Designing a nanobody against a LysR family regulator

The site on this LysR family transcriptional regulator from Gammaproteobacteria poses a problem of mixed chemistry. Its helices and loops place greasy and aromatic side chains among polar ones and exposed backbone, and a binder must cover the former without stranding the latter, which give up water when buried. Nothing here was made or tested; structures and outcomes alike are computed.

The target sequence is: MKTDLNDLYYFVKVVQHGGFASASREIDIPKSKLSRRILLLEERLGVRLINRNTRQFDVTELGREYYHQCQNMILGAEAAQQVIERNQAEPCGAV

The starting nanobody is: QVQLQESGGGLVQAGGSLRLSCAASGNISSIIPMGWYRQAPGKEREFVAAIFGGGSTSYADSVKGRFTISRDNAKNTVYLQMNSLKPEDTAVYYCASDFGPYWGQGTQVTVSS

A model of the two together, with the target as the first chain:
Amino acid sequence: MKTDLNDLYYFVKVVQHGGFASASREIDIPKSKLSRRILLLEERLGVRLINRNTRQFDVTELGREYYHQCQNMILGAEAAQQVIERNQAEPCGAV
Amino acid sequence: QVQLQESGGGLVQAGGSLRLSCAASGNISSIIPMGWYRQAPGKEREFVAAIFGGGSTSYADSVKGRFTISRDNAKNTVYLQMNSLKPEDTAVYYCASDFGPYWGQGTQVTVSS
């Protein structure tokens, strides 16, 4: 598997915020970049994750399952960062 | 750990209405997608509706126009308003966060003809 992990992060954010425009505003990534990166991800995977044929935002059944796994990756990255932040926030010599 | 508790199920005649509630406890952000699934006896669990962090919603084709999902972030609660109920809607309804690692215990909905 040769997948840019940032594309998984972009996908998670688009799904969480229910659209490309809202995700773009939240993570400060141009909407056109989000759309292009996710389209390329779908092409590499050979599947649709986001339904582009409707006027409302919609996620395919496979997209919902894929999101779940991608969210686990994001949570793992956040947990790793928390280890560092907790170590830095702990007072030196505190008992 | 997230705990989800569904309520509002019951027995209703075809054409009737029910409102399901899903109270979430624990650490659930308002940005996390919340949704409803259902499982009839002998069938696979199927998607019903979702509400996303930005407030947009998605519905299975079988329930579009009849069911409405909504969320009250202050109460950490998600609702499913079910109108024009059909016998085919009979199932155990499950609330979920993030489409699945966190499931509620389910609430039975039975629609009689």

Numbering runs sequentially along each chain, without an antibody scheme. The nanobody's CDR1 and CDR2 loops meet the target around Val15 to Gly18, with CDR2 also reaching target Phe57 to Val59, while CDR3 lies along the helix bearing target Arg64, Tyr67 and His68. Every replacement is in the binder, and each variant is compared with the parent sequence, the best design up to that point.

The first variant changes Gly54 to Asp in CDR2, where the glycine makes a backbone-to-backbone hydrogen bond with target His17. Its predicted binding falls below that of the parent sequence, and it has no reliable placement on the target. A carboxylate may be hard to accommodate so near the target's backbone carbonyls.

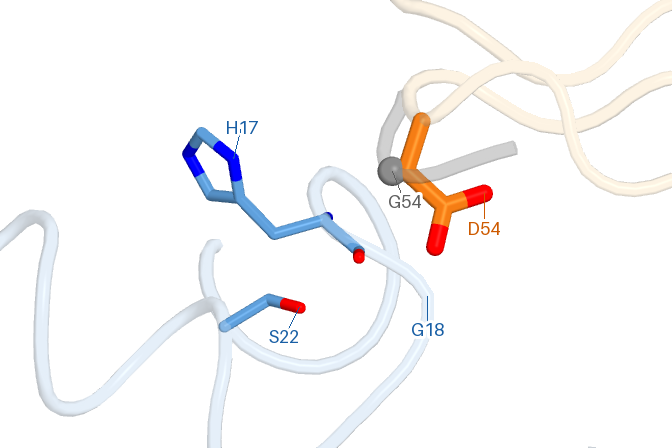
Gly54 to Asp beside target His17, Gly18 and Ser22, with the old side chain gray, the new one orange and target residues blue. Each close-up shows one of several predicted models, with close polar atoms joined by dashes; only those that persist from model to model count as bonds in the text.

Next come Ile31 to Asn, Ser56 to Tyr, Ser58 to Asp and Pro101 to Lys. In the parent, Ile31 rests against target Gln16 and His17, the serines hydrogen-bond to the target's Gly18 backbone and Asp58 respectively, and Pro101 contacts target His68. Modelled binding is inferior, and the arrangement is uncertain. Facing one aspartate with another could be repulsive, though no replacement is isolated.

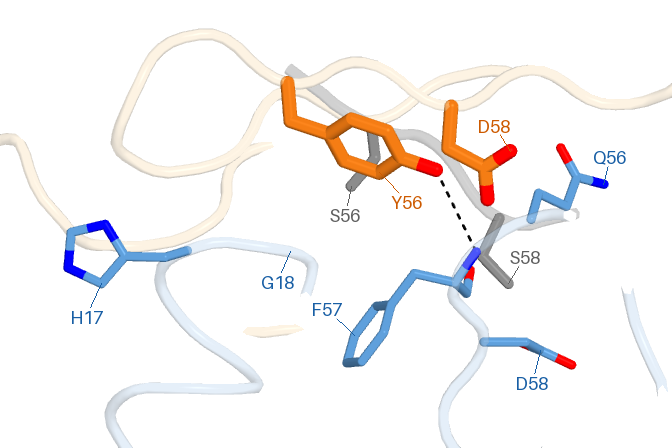
Ser56 to Tyr and Ser58 to Asp, with target His17, Gly18, Gln56, Phe57 and Asp58.

Phe52 to Tyr adds a hydroxyl to the CDR2 ring that lies against target Val15, Gly18, Phe57 and Val59. The variant is predicted to bind about as tightly as the parent, which stays. The tyrosine keeps Gly18 and Phe57 but leaves both valines. Elsewhere, backbone hydrogen bonds form from binder Tyr59 to target Gln56 and from binder Asp98 to target His68, while other contacts lapse, so gains and losses plausibly cancel.

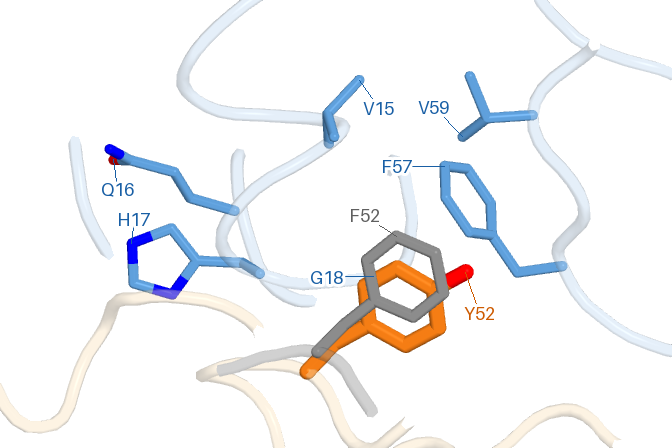
Phe52 to Tyr, with target Val15, Gly18, Phe57 and Val59.

Phe52 to Tyr is then combined with Ile31 to Tyr, Gly54 to Ile and Asp98 to Phe. Beyond the CDR1 and CDR2 contacts already described, this involves CDR3, where Asp98 both touches and hydrogen-bonds to target Tyr67. The computed effect is unfavorable, with no dependable docking. Since Tyr52 alone is neutral, suspicion falls on the added bulk elsewhere or the loss of the aspartate's hydrogen bond.

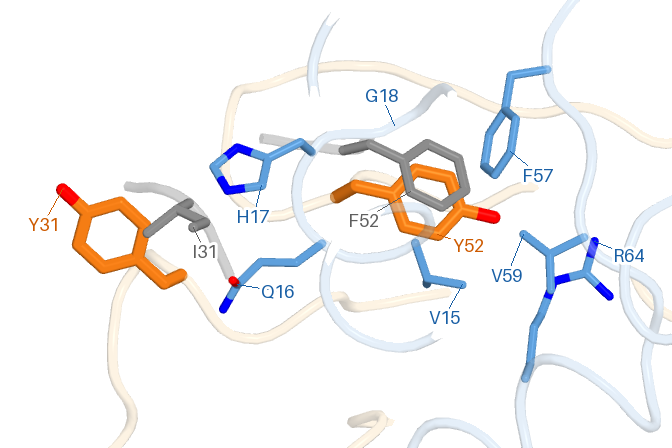
Phe52 to Tyr and Ile31 to Tyr, with target Val15, Gln16, His17 and Phe57.

Another variant joins Phe52 to Tyr with Gly53 to Val, Gly54 to Ser and Pro101 to Val. The glycines bond through their backbones to target Gln16 and His17, and the proline lies on target His68. The prediction places it above the parent, and it becomes the new parent sequence.

Tyr52 now spans target Val15 to Gly18 as well as Phe57. Val53 keeps the backbone bond while covering Gln16 and His17, and Ser54 hydrogen-bonds to the His17 backbone. Val101 still meets target His68, and binder Asp98 gains a bond to target Gln71. Modest side chains seem to add surface while preserving polar pairing, but the credit belongs to the set.

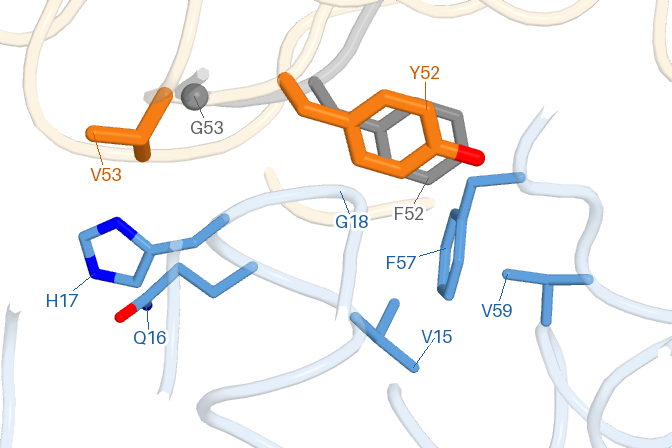
Phe52 to Tyr and Gly53 to Val, with target Val15, Gln16, His17, Gly18 and Phe57.

Val53 to Gly is tried with Phe99 to Ile, Gly100 to Leu and Val101 to Gln. Val53 covers target Gln16 and His17, Phe99 sits against target Val15, Arg64 and Tyr67, and the other two adjoin target His68, the glycine only faintly. Predicted binding is far inferior, and no convincing complex emerges. Stripping packing from two loops at once may be responsible.

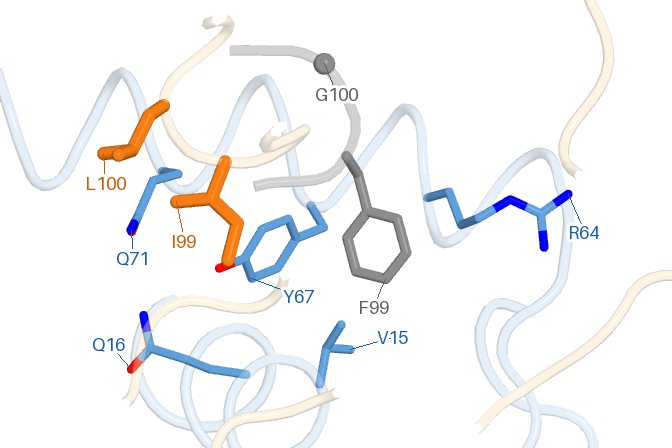
Phe99 to Ile and Gly100 to Leu, laid onto the earlier design's pose, with target Val15, Arg64, Tyr67 and Gln71.

Ser56 to Asn lengthens a CDR2 residue that now only brushes target His17 and Gly18. Binding is expected to be on a par with the parent, so the serine stays. The amide hydrogen-bonds to both residues' backbones and to target Ser22. However, binder Phe47, in the framework, leaves target Arg64, and binder Tyr52 leaves target Val15, which may offset the gain.

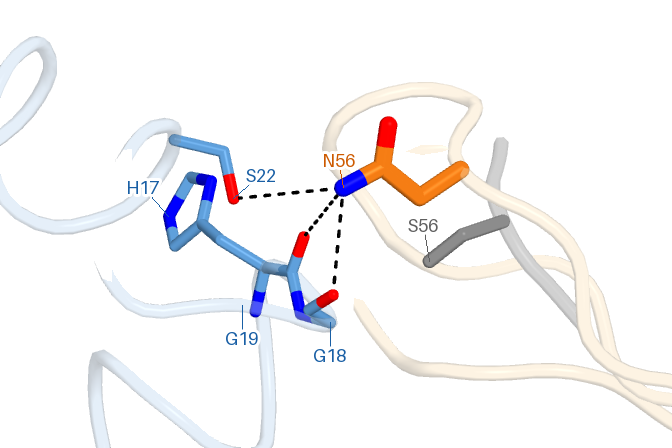
Ser56 to Asn, with target His17, Gly18 and Ser22.

Pro33 to Ile alters the CDR1 residue nestled against target Gln16 and Tyr67. The modelled effect is strongly unfavorable, and the binder's position becomes uncertain. Isoleucine is also hydrophobic, so the loss probably reflects proline's compact ring or its restraint on the backbone.

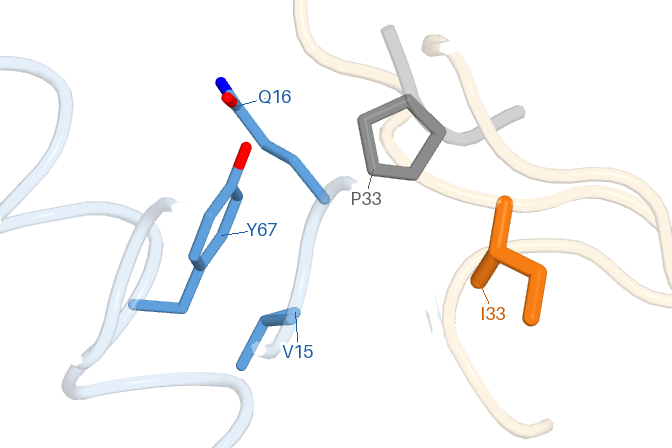
Pro33 to Ile, with target Val15, Gln16 and Tyr67.

Ile31 to Lys, Val53 to Tyr and Ser58 to Leu are made together. Ile31 grazes target Gln16, Val53 lies closely on Gln16 and His17, and Ser58 skims target Phe57 and Asp58. The calculation puts this variant far below the parent, without a trustworthy fit. A tyrosine could crowd the backbone bond at position 53, although the other replacements may contribute.

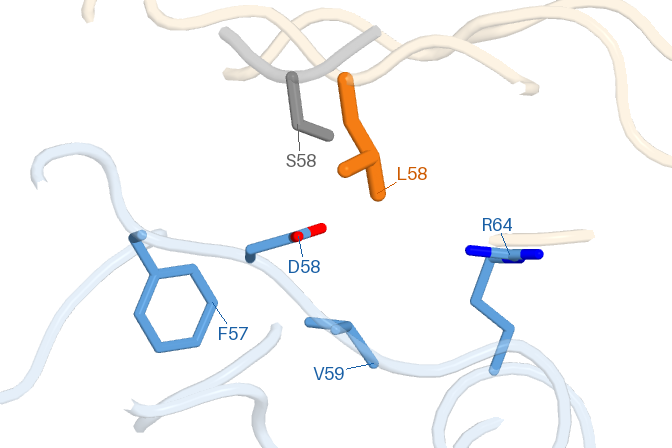
Ser58 to Leu, with target Phe57, Asp58, Val59 and Arg64.

Phe99 to Trp enlarges the CDR3 ring lodged among target Val15, Arg64 and Tyr67. Against the parent, its computed binding is far inferior, with no settled orientation. The space apparently suits a phenyl ring, and the larger indole may not fit.

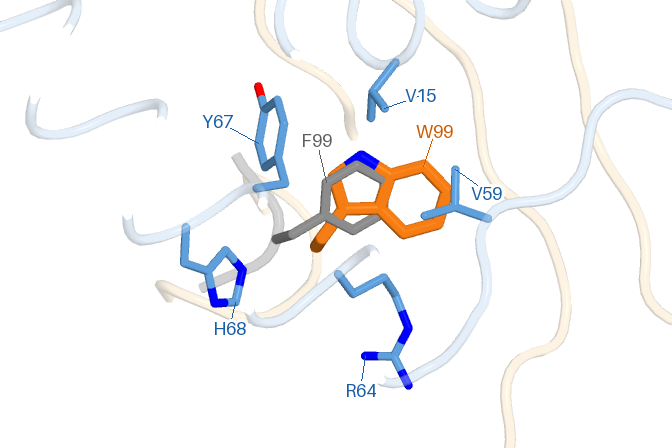
Phe99 to Trp, with target Val15, Arg64 and Tyr67.

Val101 to Lys puts a charge where the valine leans on target His68. The variant is predicted to bind more tightly and becomes the parent sequence. The lysine only grazes target His68 and Gln71, so its own contacts do not explain the gain. Elsewhere, binder Ser54 settles against target His17, and binder Ser58 meets target Gln56 and bonds to the target's Phe57 backbone. The contacts of binder Phe47 with target Arg64 and binder Tyr52 with target Val15 are lost.

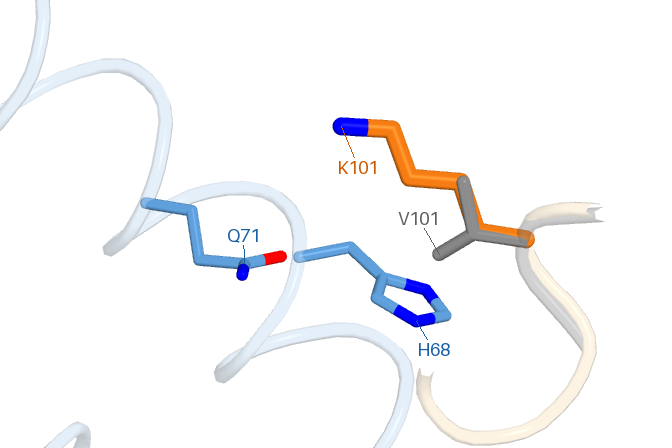
Val101 to Lys, with the old binder laid onto the new pose beside target His68 and Gln71.

The next variant carries Tyr52 to Phe, Ser56 to Arg, Tyr59 to Trp and Asp98 to Tyr. Tyr52 covers target Gln16 to Gly18 and Phe57, Ser56 skirts target His17 and Gly18, and Tyr59 makes a backbone bond to target Gln56. Asp98 bonds to target Tyr67 and Gln71, and through backbone to His68. The predicted effect is strongly unfavorable, and no clear binding mode remains. Disrupting the aspartate's network is one plausible cause among several.

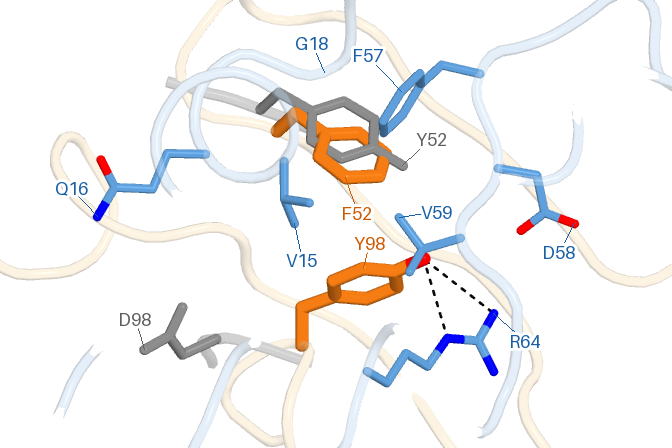
Tyr52 to Phe and Asp98 to Tyr, with target Val15, Gln16, Gly18, Phe57 and Arg64.

Ser54 to Thr, Ser56 to Gly and Phe99 to His follow. Ser54 touches and bonds to target His17, Ser56 makes only glancing contact nearby, and Phe99 occupies its place among target Val15, Arg64 and Tyr67. Modelling places the variant far below the parent and cannot seat it reliably. Histidine may be too polar a substitute for the phenyl ring, though it is not tested alone.

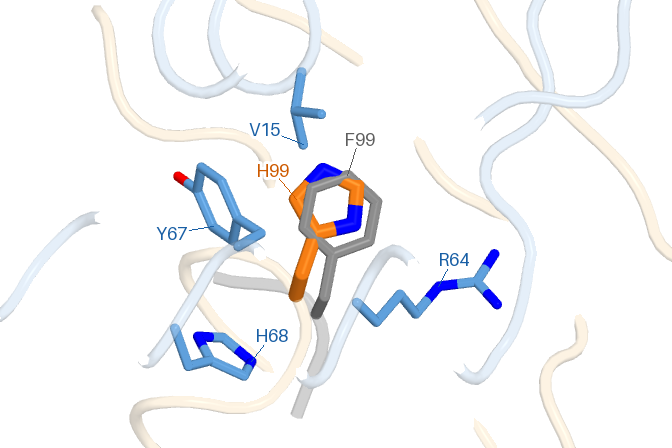
Phe99 to His, with target Val15, Arg64, Tyr67 and His68.

Pro33 to Ala shrinks a residue that, in this parent, rests against target Gln16. Expected binding is far inferior, again without a credible placement. Since a larger and a smaller side chain both fare badly, the proline ring itself probably matters, perhaps by shaping CDR1.

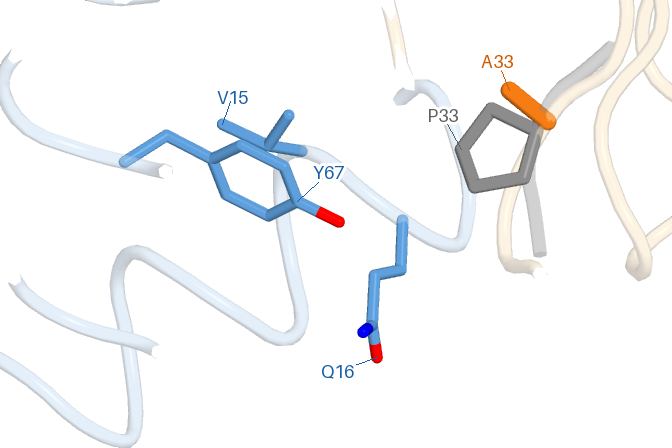
Pro33 to Ala, laid onto the earlier design's pose, with target Val15, Gln16 and Tyr67.

Tyr52 to Phe, Val53 to Gly and Ser54 to Tyr rework the CDR2 stretch that wraps target Gln16 to Gly18. The variant is predicted to bind far more loosely, and its geometry is unresolved. The first two replacements restore starting residues, so the drop may combine lost packing with excess bulk at position 54.

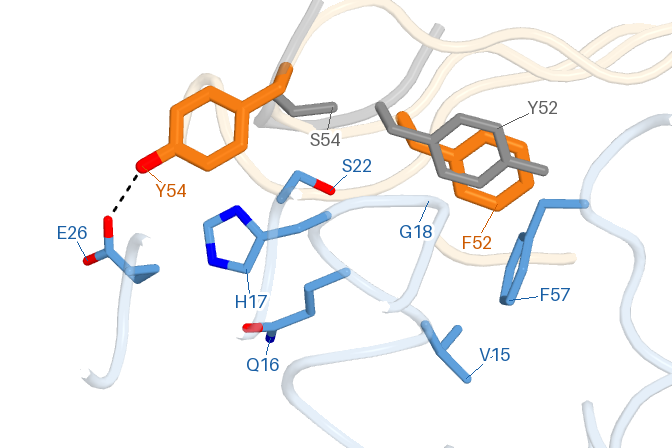
Tyr52 to Phe and Ser54 to Tyr, with target Gln16, His17, Gly18, Ser22 and Phe57.

Ser56 to Asn returns, now alongside Lys101, with the serine still making little contact with target His17 and Gly18. The computed effect is favorable, and the asparagine enters the parent sequence. It bonds as before to both backbones and to target Ser22. This parent already lacks the contacts that the asparagine's arrival cost earlier, which may be why the same hydrogen bonds now yield a net gain.

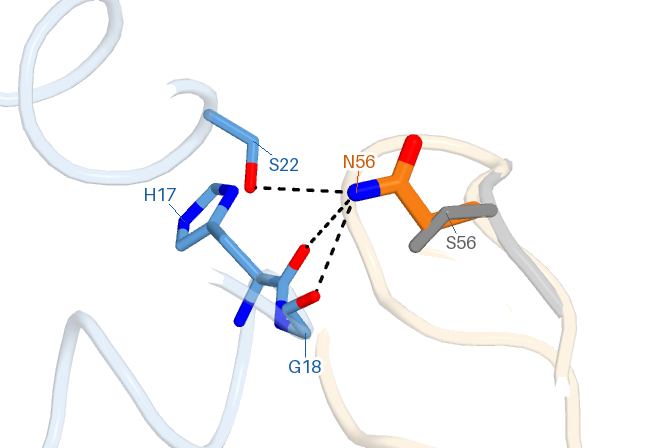
Ser56 to Asn, with target His17, Gly18 and Ser22.

Ile31 to Asn, Ile32 to Tyr and Ser58 to Thr come next. Ile31 grazes target Gln16, Ile32 has no lasting target contact, and Ser58 touches target Gln56 and bonds to the target's Phe57 backbone. The prediction ranks this variant above the parent, and all three are carried forward. Asn31 makes no persistent contact, Tyr32 lightly touches target Gln16 and Gln71, and Thr58 keeps Gln56 but loses the hydrogen bond. These contacts leave the improvement unexplained.

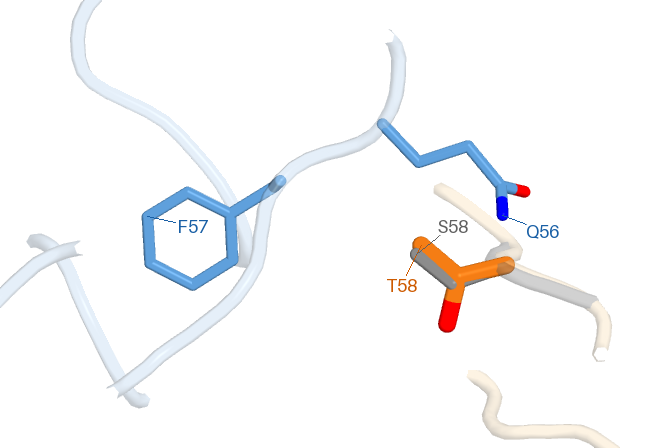
Ser58 to Thr, with target Gln56 and Phe57.

Tyr32 to Met, Thr57 to Arg, Thr58 to Ala and Asp98 to Tyr are then combined. Tyr32 brushes target Gln16 and Gln71, both threonines adjoin target Gln56, Thr57 only lightly, and Asp98 holds target Tyr67, His68 and Gln71. Modelled binding is far inferior, with no well-defined complex. Every variant with an aromatic at position 98 has lost ground, which suggests the aspartate matters, but each carries other replacements too.

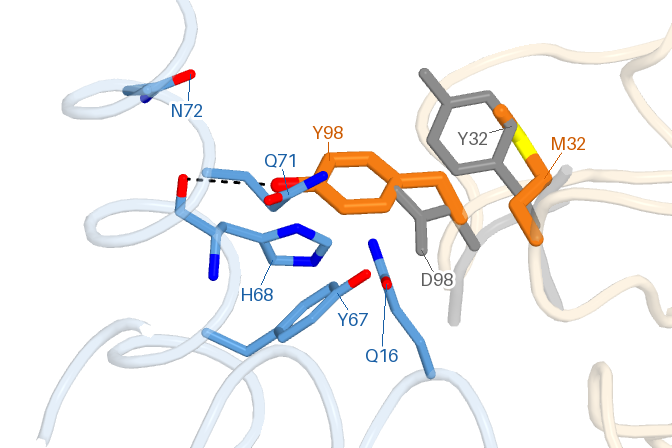
Asp98 to Tyr and Tyr32 to Met, with target Gln16, Tyr67, His68 and Gln71.

The best design overall thus carries Asn31, Tyr32, Tyr52, Val53, Ser54, Asn56, Thr58 and Lys101. It is predicted to bind far better than the starting nanobody, and its interface is modelled with confidence.

Its sequence is: QVQLQESGGGLVQAGGSLRLSCAASGNISSNYPMGWYRQAPGKEREFVAAIYVSGNTTYADSVKGRFTISRDNAKNTVYLQMNSLKPEDTAVYYCASDFGKYWGQGTQVTVSS

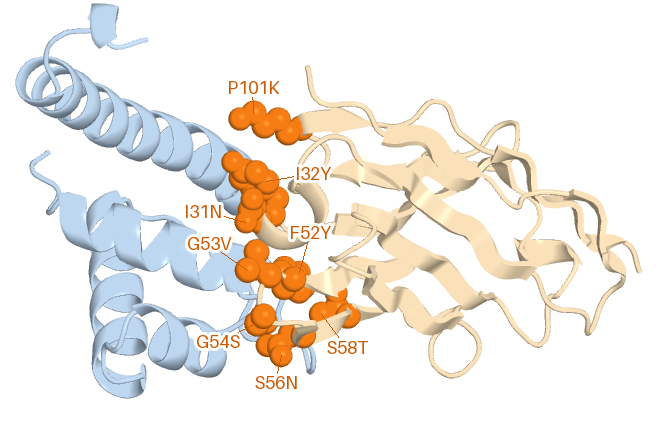
The final complex, with the target pale blue, the binder pale orange and side chains that differ from the start as orange spheres.

The predictions favor a binder whose CDR2 follows the target's Gln16 to Gly18 stretch closely. That means an aromatic at position 52 reaching target Phe57, a compact valine at 53 with its backbone bond intact, and small polar residues, Ser54 and Asn56, pairing with the target's exposed backbone and Ser22. Binder Thr58 and the Tyr59 backbone hold target Gln56. In CDR3, the models favor Phe99 against target Val15, Arg64 and Tyr67, with Asp98 hydrogen-bonding along that same Tyr67 helix. They also favor Pro33 in CDR1 and, for less evident reasons, lysine over valine at the peripheral position 101.

The clearest things to avoid, on the predictions for single replacements, are giving up Pro33, enlarging Phe99 to tryptophan and placing aspartate at 54. Bulky residues at 53, 54 or 56 and aromatics at 98 also look unpromising, though that evidence comes only from combined replacements.